# An antibody Fv against a putative zinc ribbon protein

Our target was a putative zinc ribbon domain-containing protein from Bacteroidota, possibly a single domain of it: MENKIICQSCGMPLDTEAVKGTEKNGLKSNEYCKYCYEDGTFKNPKMNLEDMENNVKNQMKKLELHEYAIQKAVNILPALKRWKSN

We started from this Fv: VH: EVQLVESGAEVKKPGASVKVSCKASGYTSTLYLMHWVRQAPGQRLEWMGWILDMYDKIKYSQKFQDRVTITRDTSASTAYMELSSLRSEDTAIYYCAREDILYLLAGGSSDTGPEFYWGQGTLVTVSS VL: QSALTQPASVSGSPGQSITISCTGTSSDVLSSDDVSWFQQHPGKAPKLMLYDVSKRPSGVSSRFSGSKSGNTASLTISGLQAEDEADYYCSSDFPSFVMVFGGGTKLTVL

Structure prediction before any mutation:
Amino acid sequence: MENKIICQSCGMPLDTEAVKGTEKNGLKSNEYCKYCYEDGTFKNPKMNLEDMENNVKNQMKKLELHEYAIQKAVNILPALKRWKSN
Amino acid sequence: EVQLVESGAEVKKPGASVKVSCKASGYTSTLYLMHWVRQAPGQRLEWMGWILDMYDKIKYSQKFQDRVTITRDTSASTAYMELSSLRSEDTAIYYCAREDILYLLAGGSSDTGPEFYWGQGTLVTVSS
Amino acid sequence: QSALTQPASVSGSPGQSITISCTGTSSDVLSSDDVSWFQQHPGKAPKLMLYDVSKRPSGVSSRFSGSKSGNTASLTISGLQAEDEADYYCSSDFPSFVMVFGGGTKLTVL
Repeated sequence: MENKIICQSCGMPLDTEAVKGTEKNGLKSNEYCKYCYEDGTFKNPKMNLEDMENNVKNQMKKLELHEYAIQKAVNILPALKRWKSN
Repeated sequence: EVQLVESGAEVKKPGASVKVSCKASGYTSTLYLMHWVRQAPGQRLEWMGWILDMYDKIKYSQKFQDRVTITRDTSASTAYMELSSLRSEDTAIYYCAREDILYLLAGGSSDTGPEFYWGQGTLVTVSS
Repeated sequence: QSALTQPASVSGSPGQSITISCTGTSSDVLSSDDVSWFQQHPGKAPKLMLYDVSKRPSGVSSRFSGSKSGNTASLTISGLQAEDEADYYCSSDFPSFVMVFGGGTKLTVL
């Protein structure tokens, strides 16, 4: 079963090659976006899950998006590969 | 690389409407704002509104909200701005500008920075 | 009212540094770090030079730097070159990505 590809750090869509990050060998990542991940490393390495949750929430509020959309975007973050404990 | 190509120049009479199109080509993010900004001769840039396609959200400038309509055709990668009840002071170059907001949702600490692109501008002349 | 004020013009010689100021007419306009600078050559669309006060997009020279103190943002261009001659606009996206533009500053390189 194929699922929509989303950034495993920020939860945003990876719907074009242009938004994908890069692995160490320069190939496009299918797991992380270009603003989270480049050359095989995270660009915001000190950010923790709470920081990402707050950032997504605050930016979506600034866009005046509905609370349902905001909560949905925030609630998926703990399950993403970058933030998952195991 | 993203390129934004706007429709050709328009000459209009007072009281008419104009609809300017902005077609995106090249590699694109779907998480972006398409802004409309105008510039009258010798004047500052003036923001008119934006559309966020992913969430079907539109925001208008208070100044223009009664006369401007921003729409899009996602299948054609095209945004539109329609300004009604034209006056001579609406003579301006109308720009579309695409702001990639993915970097903000990713934390804003990217050394790559946002992708921010402008169309070439559409001259709309309103004369009696 | 809620506007951004820039000097109408500045000038400098090749190799010099110049600074363009952008001051909010009220404390609310520049209350956040969502400040951008755009360069516009005659007959051309604007180009983003700085965002978030001081950050450079990819491909923008390190000669362009920015700062903000209180209600004033500043763009500094070091090592001035002839191609820097253009109009420069500050903008704030407060609130809700509403772009508020300054009046623009014409930079002349003599």

Numbering runs sequentially along each chain. Antibody residues carry VH or VL, and unprefixed residues belong to the target.

On one side of the site, VH CDR3 lay against loop residues M12, C33 and Y35 and reached the helix bearing N55 and Q59. On the other, VH CDR2 and the VL loops surrounded the stretch from K62 to L65.

Every structure and every change in binding was computed, and none was confirmed by measurement. Each candidate was built from the best design so far, the incumbent, and compared with it.

## Around Y35 and the K62–L65 stretch

We began with VH Y55I and VH D100E. The tyrosine had packed against M60, L65 and A69, and the aspartate had hydrogen-bonded to Y35. With these mutations, the Fv was predicted to bind far worse. The glutamate kept that bond and added a salt bridge to K34, but the isoleucine reached only L65. Lost aromatic packing may have outweighed the new charge pair.

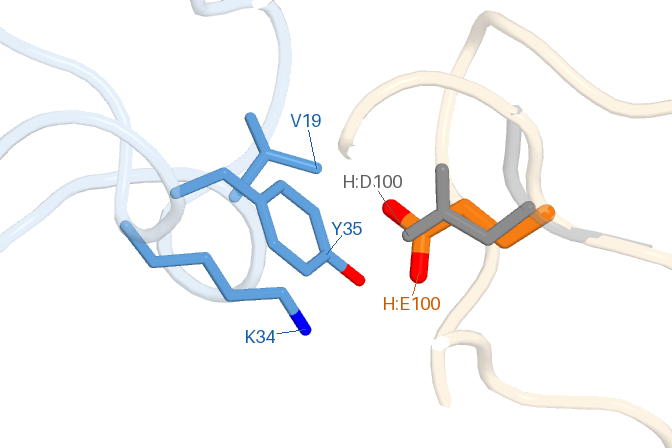
VH D100E near V19, K34 and Y35, with the old side chain gray, the new one orange and target residues blue. The close-ups each come from a single predicted structure, whose polar contacts are dashed; the description keeps to bonds found in a majority of the models.

Next came VH T112W, at a threonine that touched Y35 and hydrogen-bonded to K43. The model expected binding to hold, and the incumbent stayed. Tryptophan packed against K34 and Y35 but gave up the hydrogen bond, perhaps an even trade.

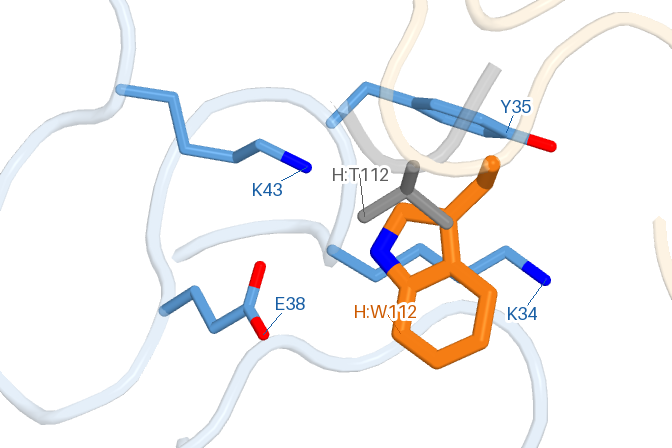
VH T112W with K34, Y35, E38 and K43.

The following candidate combined VH L52T, VH S110P and VL F97L. The leucine had contacted L63 and L65, the serine had grazed K43, and the phenylalanine had rested on K62 and L63. This yielded a binder predicted to grip far less firmly. No reliable pose emerged, so we can only suspect that shrinking two side chains around L63 was costly.

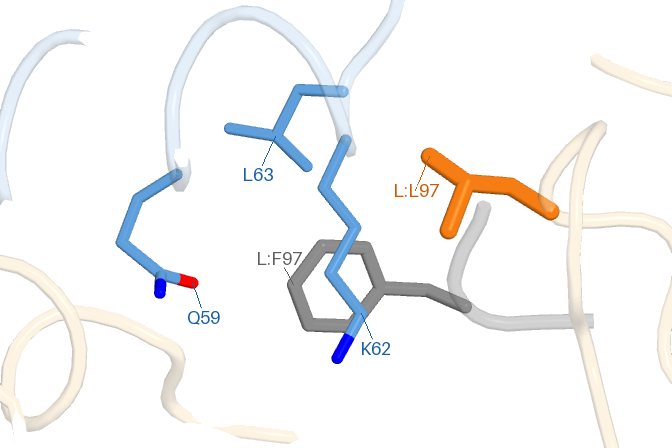
VL F97L with Q59, K62 and L63.

VL D34E lengthened an acid that formed a salt bridge with K62. Benchmarked against the incumbent, it ranked about equally for predicted binding and was set aside. The bridge persisted, suggesting that the flexible lysine could accommodate either length.

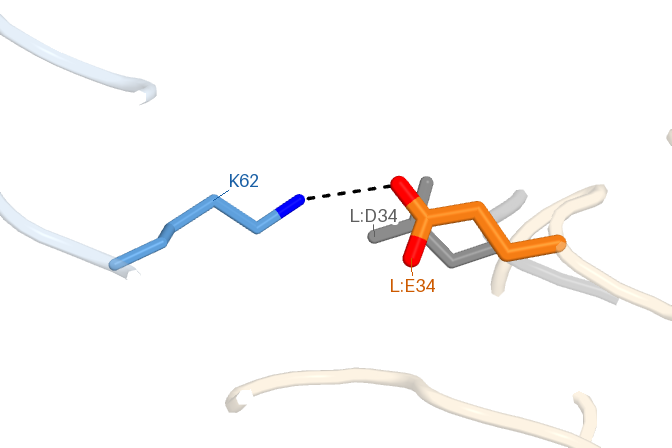
VL D34E with K62.

Then came VH Y103R and VL F97Y, whose original rings lay against Y35 and against K62 and L63, respectively. Carrying both, the Fv was expected to attach more firmly, and it became the incumbent. Arginine still packed on Y35, while the new tyrosine kept the phenylalanine's contacts and added a hydrogen bond to Q59. That bond is a plausible contributor, though neither mutation was tried alone.

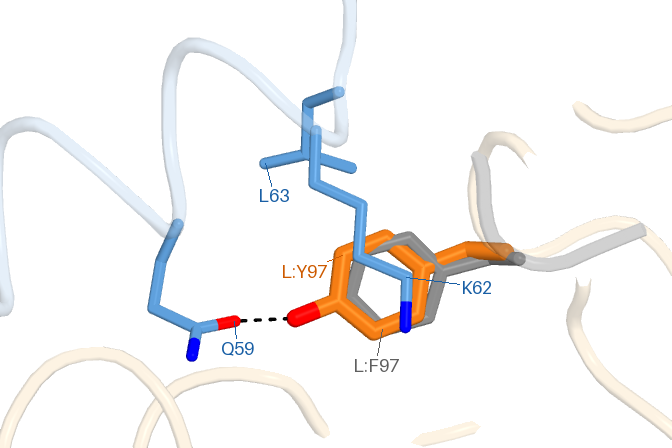
VL F97Y with Q59, K62 and L63.

VH W50V, VH K57R and VH E115F arrived together. The tryptophan had packed on L63, the lysine had contacted L65 and bonded to the backbone of E64, and the glutamate had paired with K34. With these substitutions, predicted binding was far worse. The model found no convincing pose. Removing a large ring and a charge pair could both have hurt.

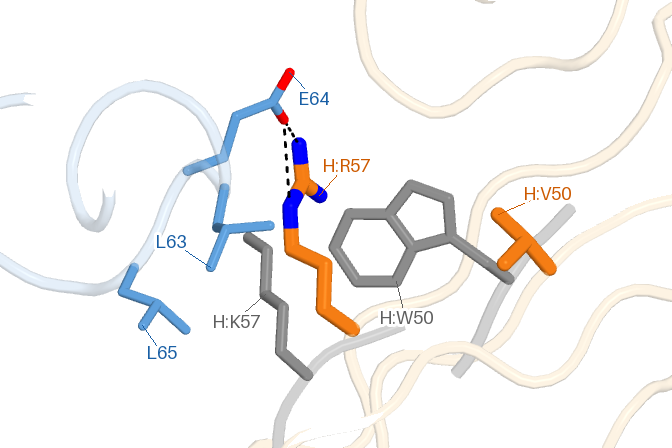
VH K57R and VH W50V with L63, E64 and L65.

Another candidate joined VH S109G, VL S96F and VL Y97W. The VH serine had only brushed K43 and N44, whereas the VL serine now hydrogen-bonded to E64 and the tyrosine to Q59. The model expected binding to fall. Glycine remained peripheral, phenylalanine packed on K62, and tryptophan on K62 and L63. Both hydrogen bonds were gone, and added bulk apparently did not compensate.

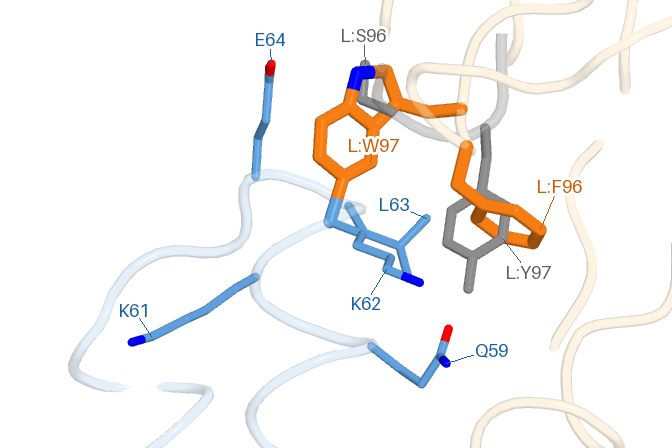
VL Y97W and VL S96F with Q59, K61, K62, L63 and E64.

VH R103M and VL Y97K replaced the arginine on Y35 and the tyrosine bonded to Q59. They yielded a binder predicted to grip about as firmly, so the incumbent remained. Methionine still packed on Y35. Lysine contacted K62 and L63 and made a backbone hydrogen bond with K62, despite their like charges. The Q59 bond thus seemed replaceable, at least in this combination.

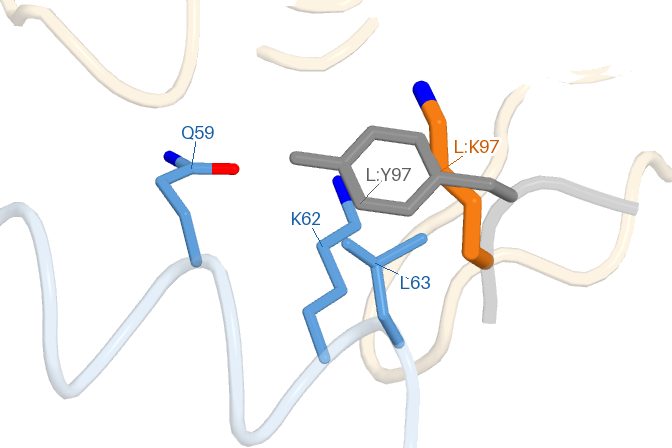
VL Y97K with Q59, K62 and L63.

## The M12 surface and its surroundings

The next candidate carried VH Y55F, VH L102V and VH L105E. The tyrosine had covered M60, L65 and A69. VH L102 had touched M12, V19, C33 and Y35, while VH L105 had packed on M12 and Q59. Against the incumbent, this variant ranked far lower for predicted binding. It had no dependable pose. Placing a charge beside M12 is one likely liability, but the other mutations may have shared the blame.

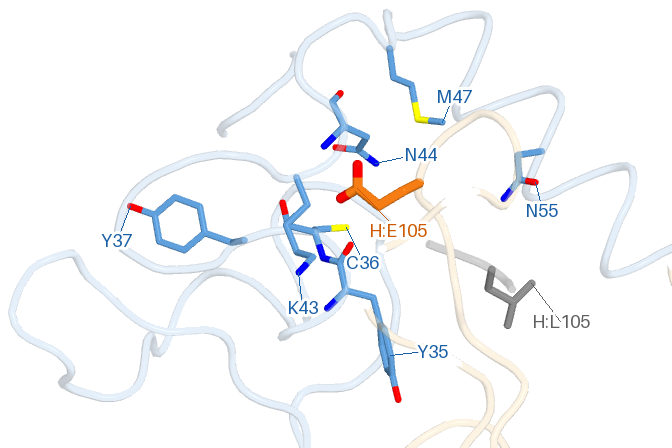
VH L105E, laid onto the incumbent's pose, with Y35, C36, Y37, K43, N44, M47 and N55.

VH T28S trimmed a threonine that scarcely reached D15 and T16. Carrying it, the Fv was expected to attach with similar firmness, and the mutation was not kept. Serine was just as marginal, so the methyl group probably contributed little.

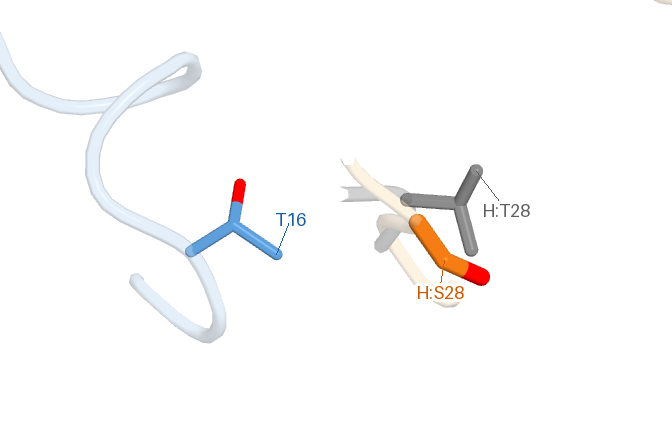
VH T28S with T16.

VH L102H changed the leucine lying among M12, V19, C33 and Y35. With this single mutation, the Fv was predicted to bind better, giving us a new incumbent. Histidine retained M12, C33 and Y35 but lost V19. A flat, polar ring may suit this spot beside Y35, although the contacts alone do not explain the gain.

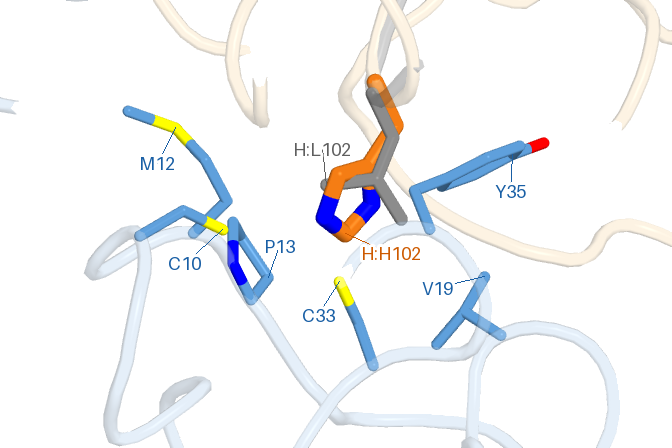
VH L102H with C10, M12, P13, V19, C33 and Y35.

## Along the edges of the site

VH T28I, VH K57N and VH I101A followed. The threonine had been marginal, the lysine had lain along E64 and L65 with a bond to the E64 backbone, and the isoleucine had packed on L63. The model expected binding to fall steeply. The new isoleucine merely grazed T16, asparagine kept L65 but bonded to the L63 backbone instead, and alanine made no steady contact. VL S96 also lost E64. Thinner coverage of L63 and E64 was the likely cost.

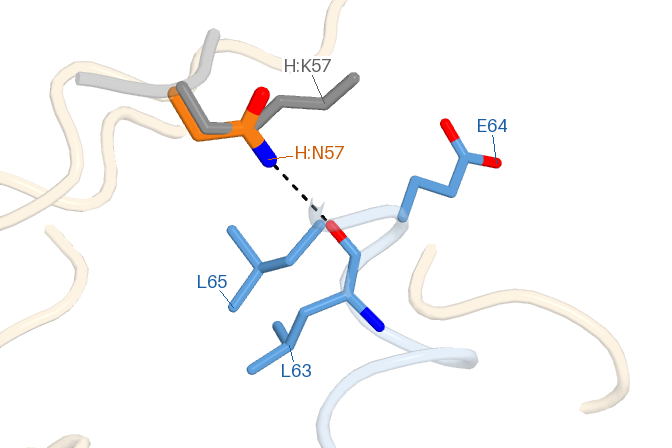
VH K57N with L63, E64 and L65.

VH M54L replaced a methionine resting on P13. It yielded a binder predicted to grip just about as firmly, and the incumbent stood. Leucine made the same contact, so either nonpolar side chain seemed adequate.

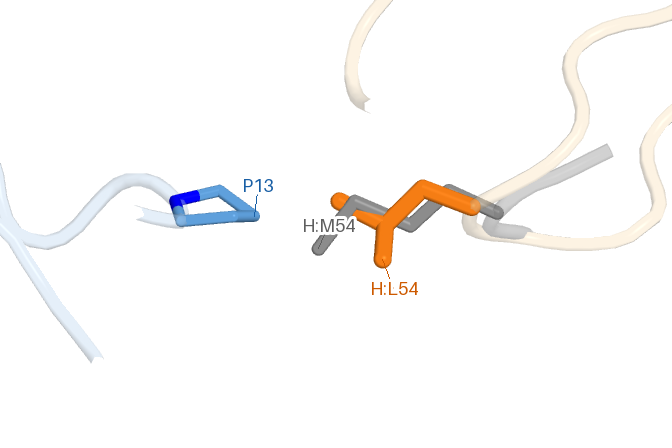
VH M54L with P13.

VH T30P and VH G107H altered a threonine just within reach of P13 and a glycine just within reach of M47 and N55. Benchmarked against the incumbent, the pair ranked lower for predicted binding. Both new residues packed against those neighbours, but VH D111 lost its salt bridge to K43. Adding proline and removing glycine both restrict a backbone, which may have strained the loops.

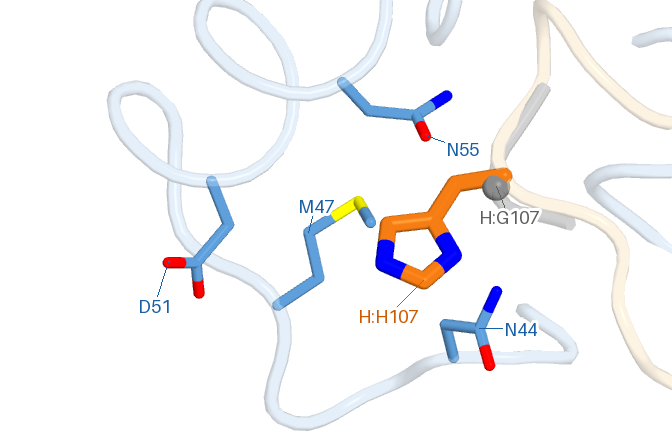
VH G107H with N44, M47, D51 and N55.

## VH CDR3 between the helix and Y35

We then saw VH L104N, VH L105F and VH S109G. Both leucines had made backbone hydrogen bonds to N55, with VH L105 also packing on M12 and Q59. The serine had no stable contact. Carrying all three, the Fv was expected to attach more firmly, and it took over as incumbent.

The N55 bonds survived, asparagine packed on Q59, and glycine only skimmed K43. Phenylalanine kept the leucine's contacts and extended to V56, M60 and L63. Filling that hydrophobic hollow is an attractive explanation, though no candidate isolated it.

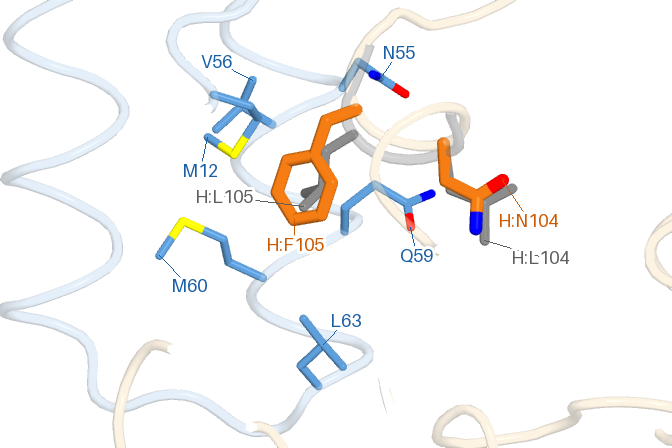
VH L105F and VH L104N with M12, N55, V56, Q59, M60 and L63.

VH Y27F and VH S110Y changed a tyrosine touching T16 and a serine at the fringe of Y35 and K43. With both made, the Fv was predicted to bind about equally well, and neither was kept. Phenylalanine lost steady contact while the new tyrosine packed on Y35, possibly offsetting changes.

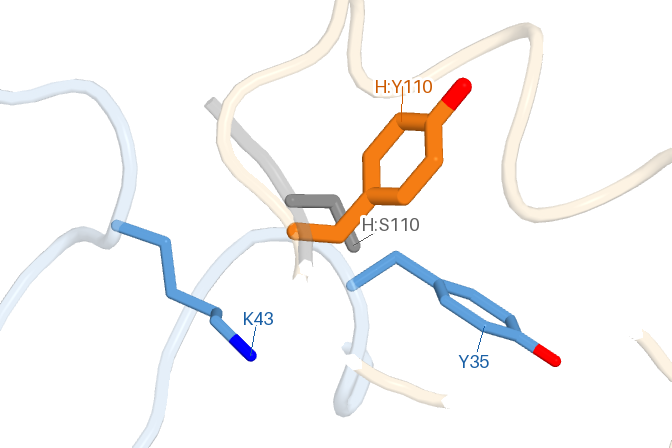
VH S110Y with Y35 and K43.

## What the target asks of a binder

The best design carried VH L102H, VH Y103R, VH L104N, VH L105F, VH S109G and VL F97Y. It had a confidently modelled interface and far better predicted binding than the start.

Its sequence was: VH: EVQLVESGAEVKKPGASVKVSCKASGYTSTLYLMHWVRQAPGQRLEWMGWILDMYDKIKYSQKFQDRVTITRDTSASTAYMELSSLRSEDTAIYYCAREDIHRNFAGGGSDTGPEFYWGQGTLVTVSS VL: QSALTQPASVSGSPGQSITISCTGTSSDVLSSDDVSWFQQHPGKAPKLMLYDVSKRPSGVSSRFSGSKSGNTASLTISGLQAEDEADYYCSSDFPSYVMVFGGGTKLTVL

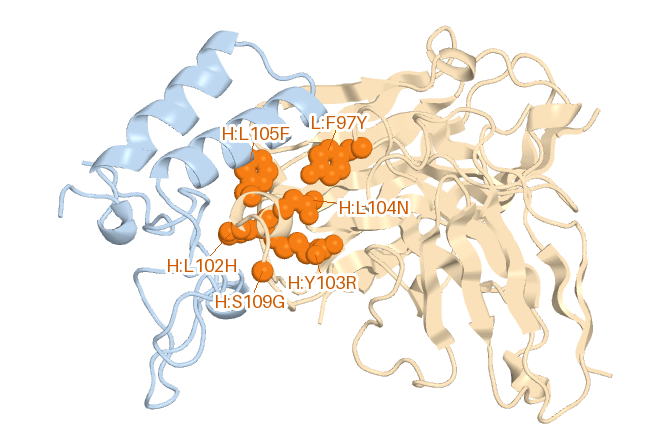
The final complex, with the target pale blue, the binder pale orange and side chains that differ from the start as orange spheres.

The predictions favored generous nonpolar packing around M12, M60, L63 and L65. VH F105 filled the hollow, while VH W50, VH L52, VH Y55, VH I101 and VL Y97 covered the neighbouring surface. Beside M12, C33 and Y35, they preferred histidine to leucine at VH 102, the only gain traced to one mutation. VH 103 appeared to accept several large side chains against Y35.

The favored design also kept polar partners around this core: acids at VL 34 and VL 93 for K62, VH E115 for K34, and VH K57, VH K59 and VL S96 for E64. VH D100 bonded to Y35, and the VH CDR3 backbone to N44 and N55.

Conservative swaps at VH 28, VH 54 and VL 34 made little predicted difference. Although the evidence came from combined mutations, the predictions argued against shrinking the side chains around L63 and L65, putting a charge at VH 105, trading VL CDR3 hydrogen bonds for bulk, or stiffening the loops at VH 30 and VH 107.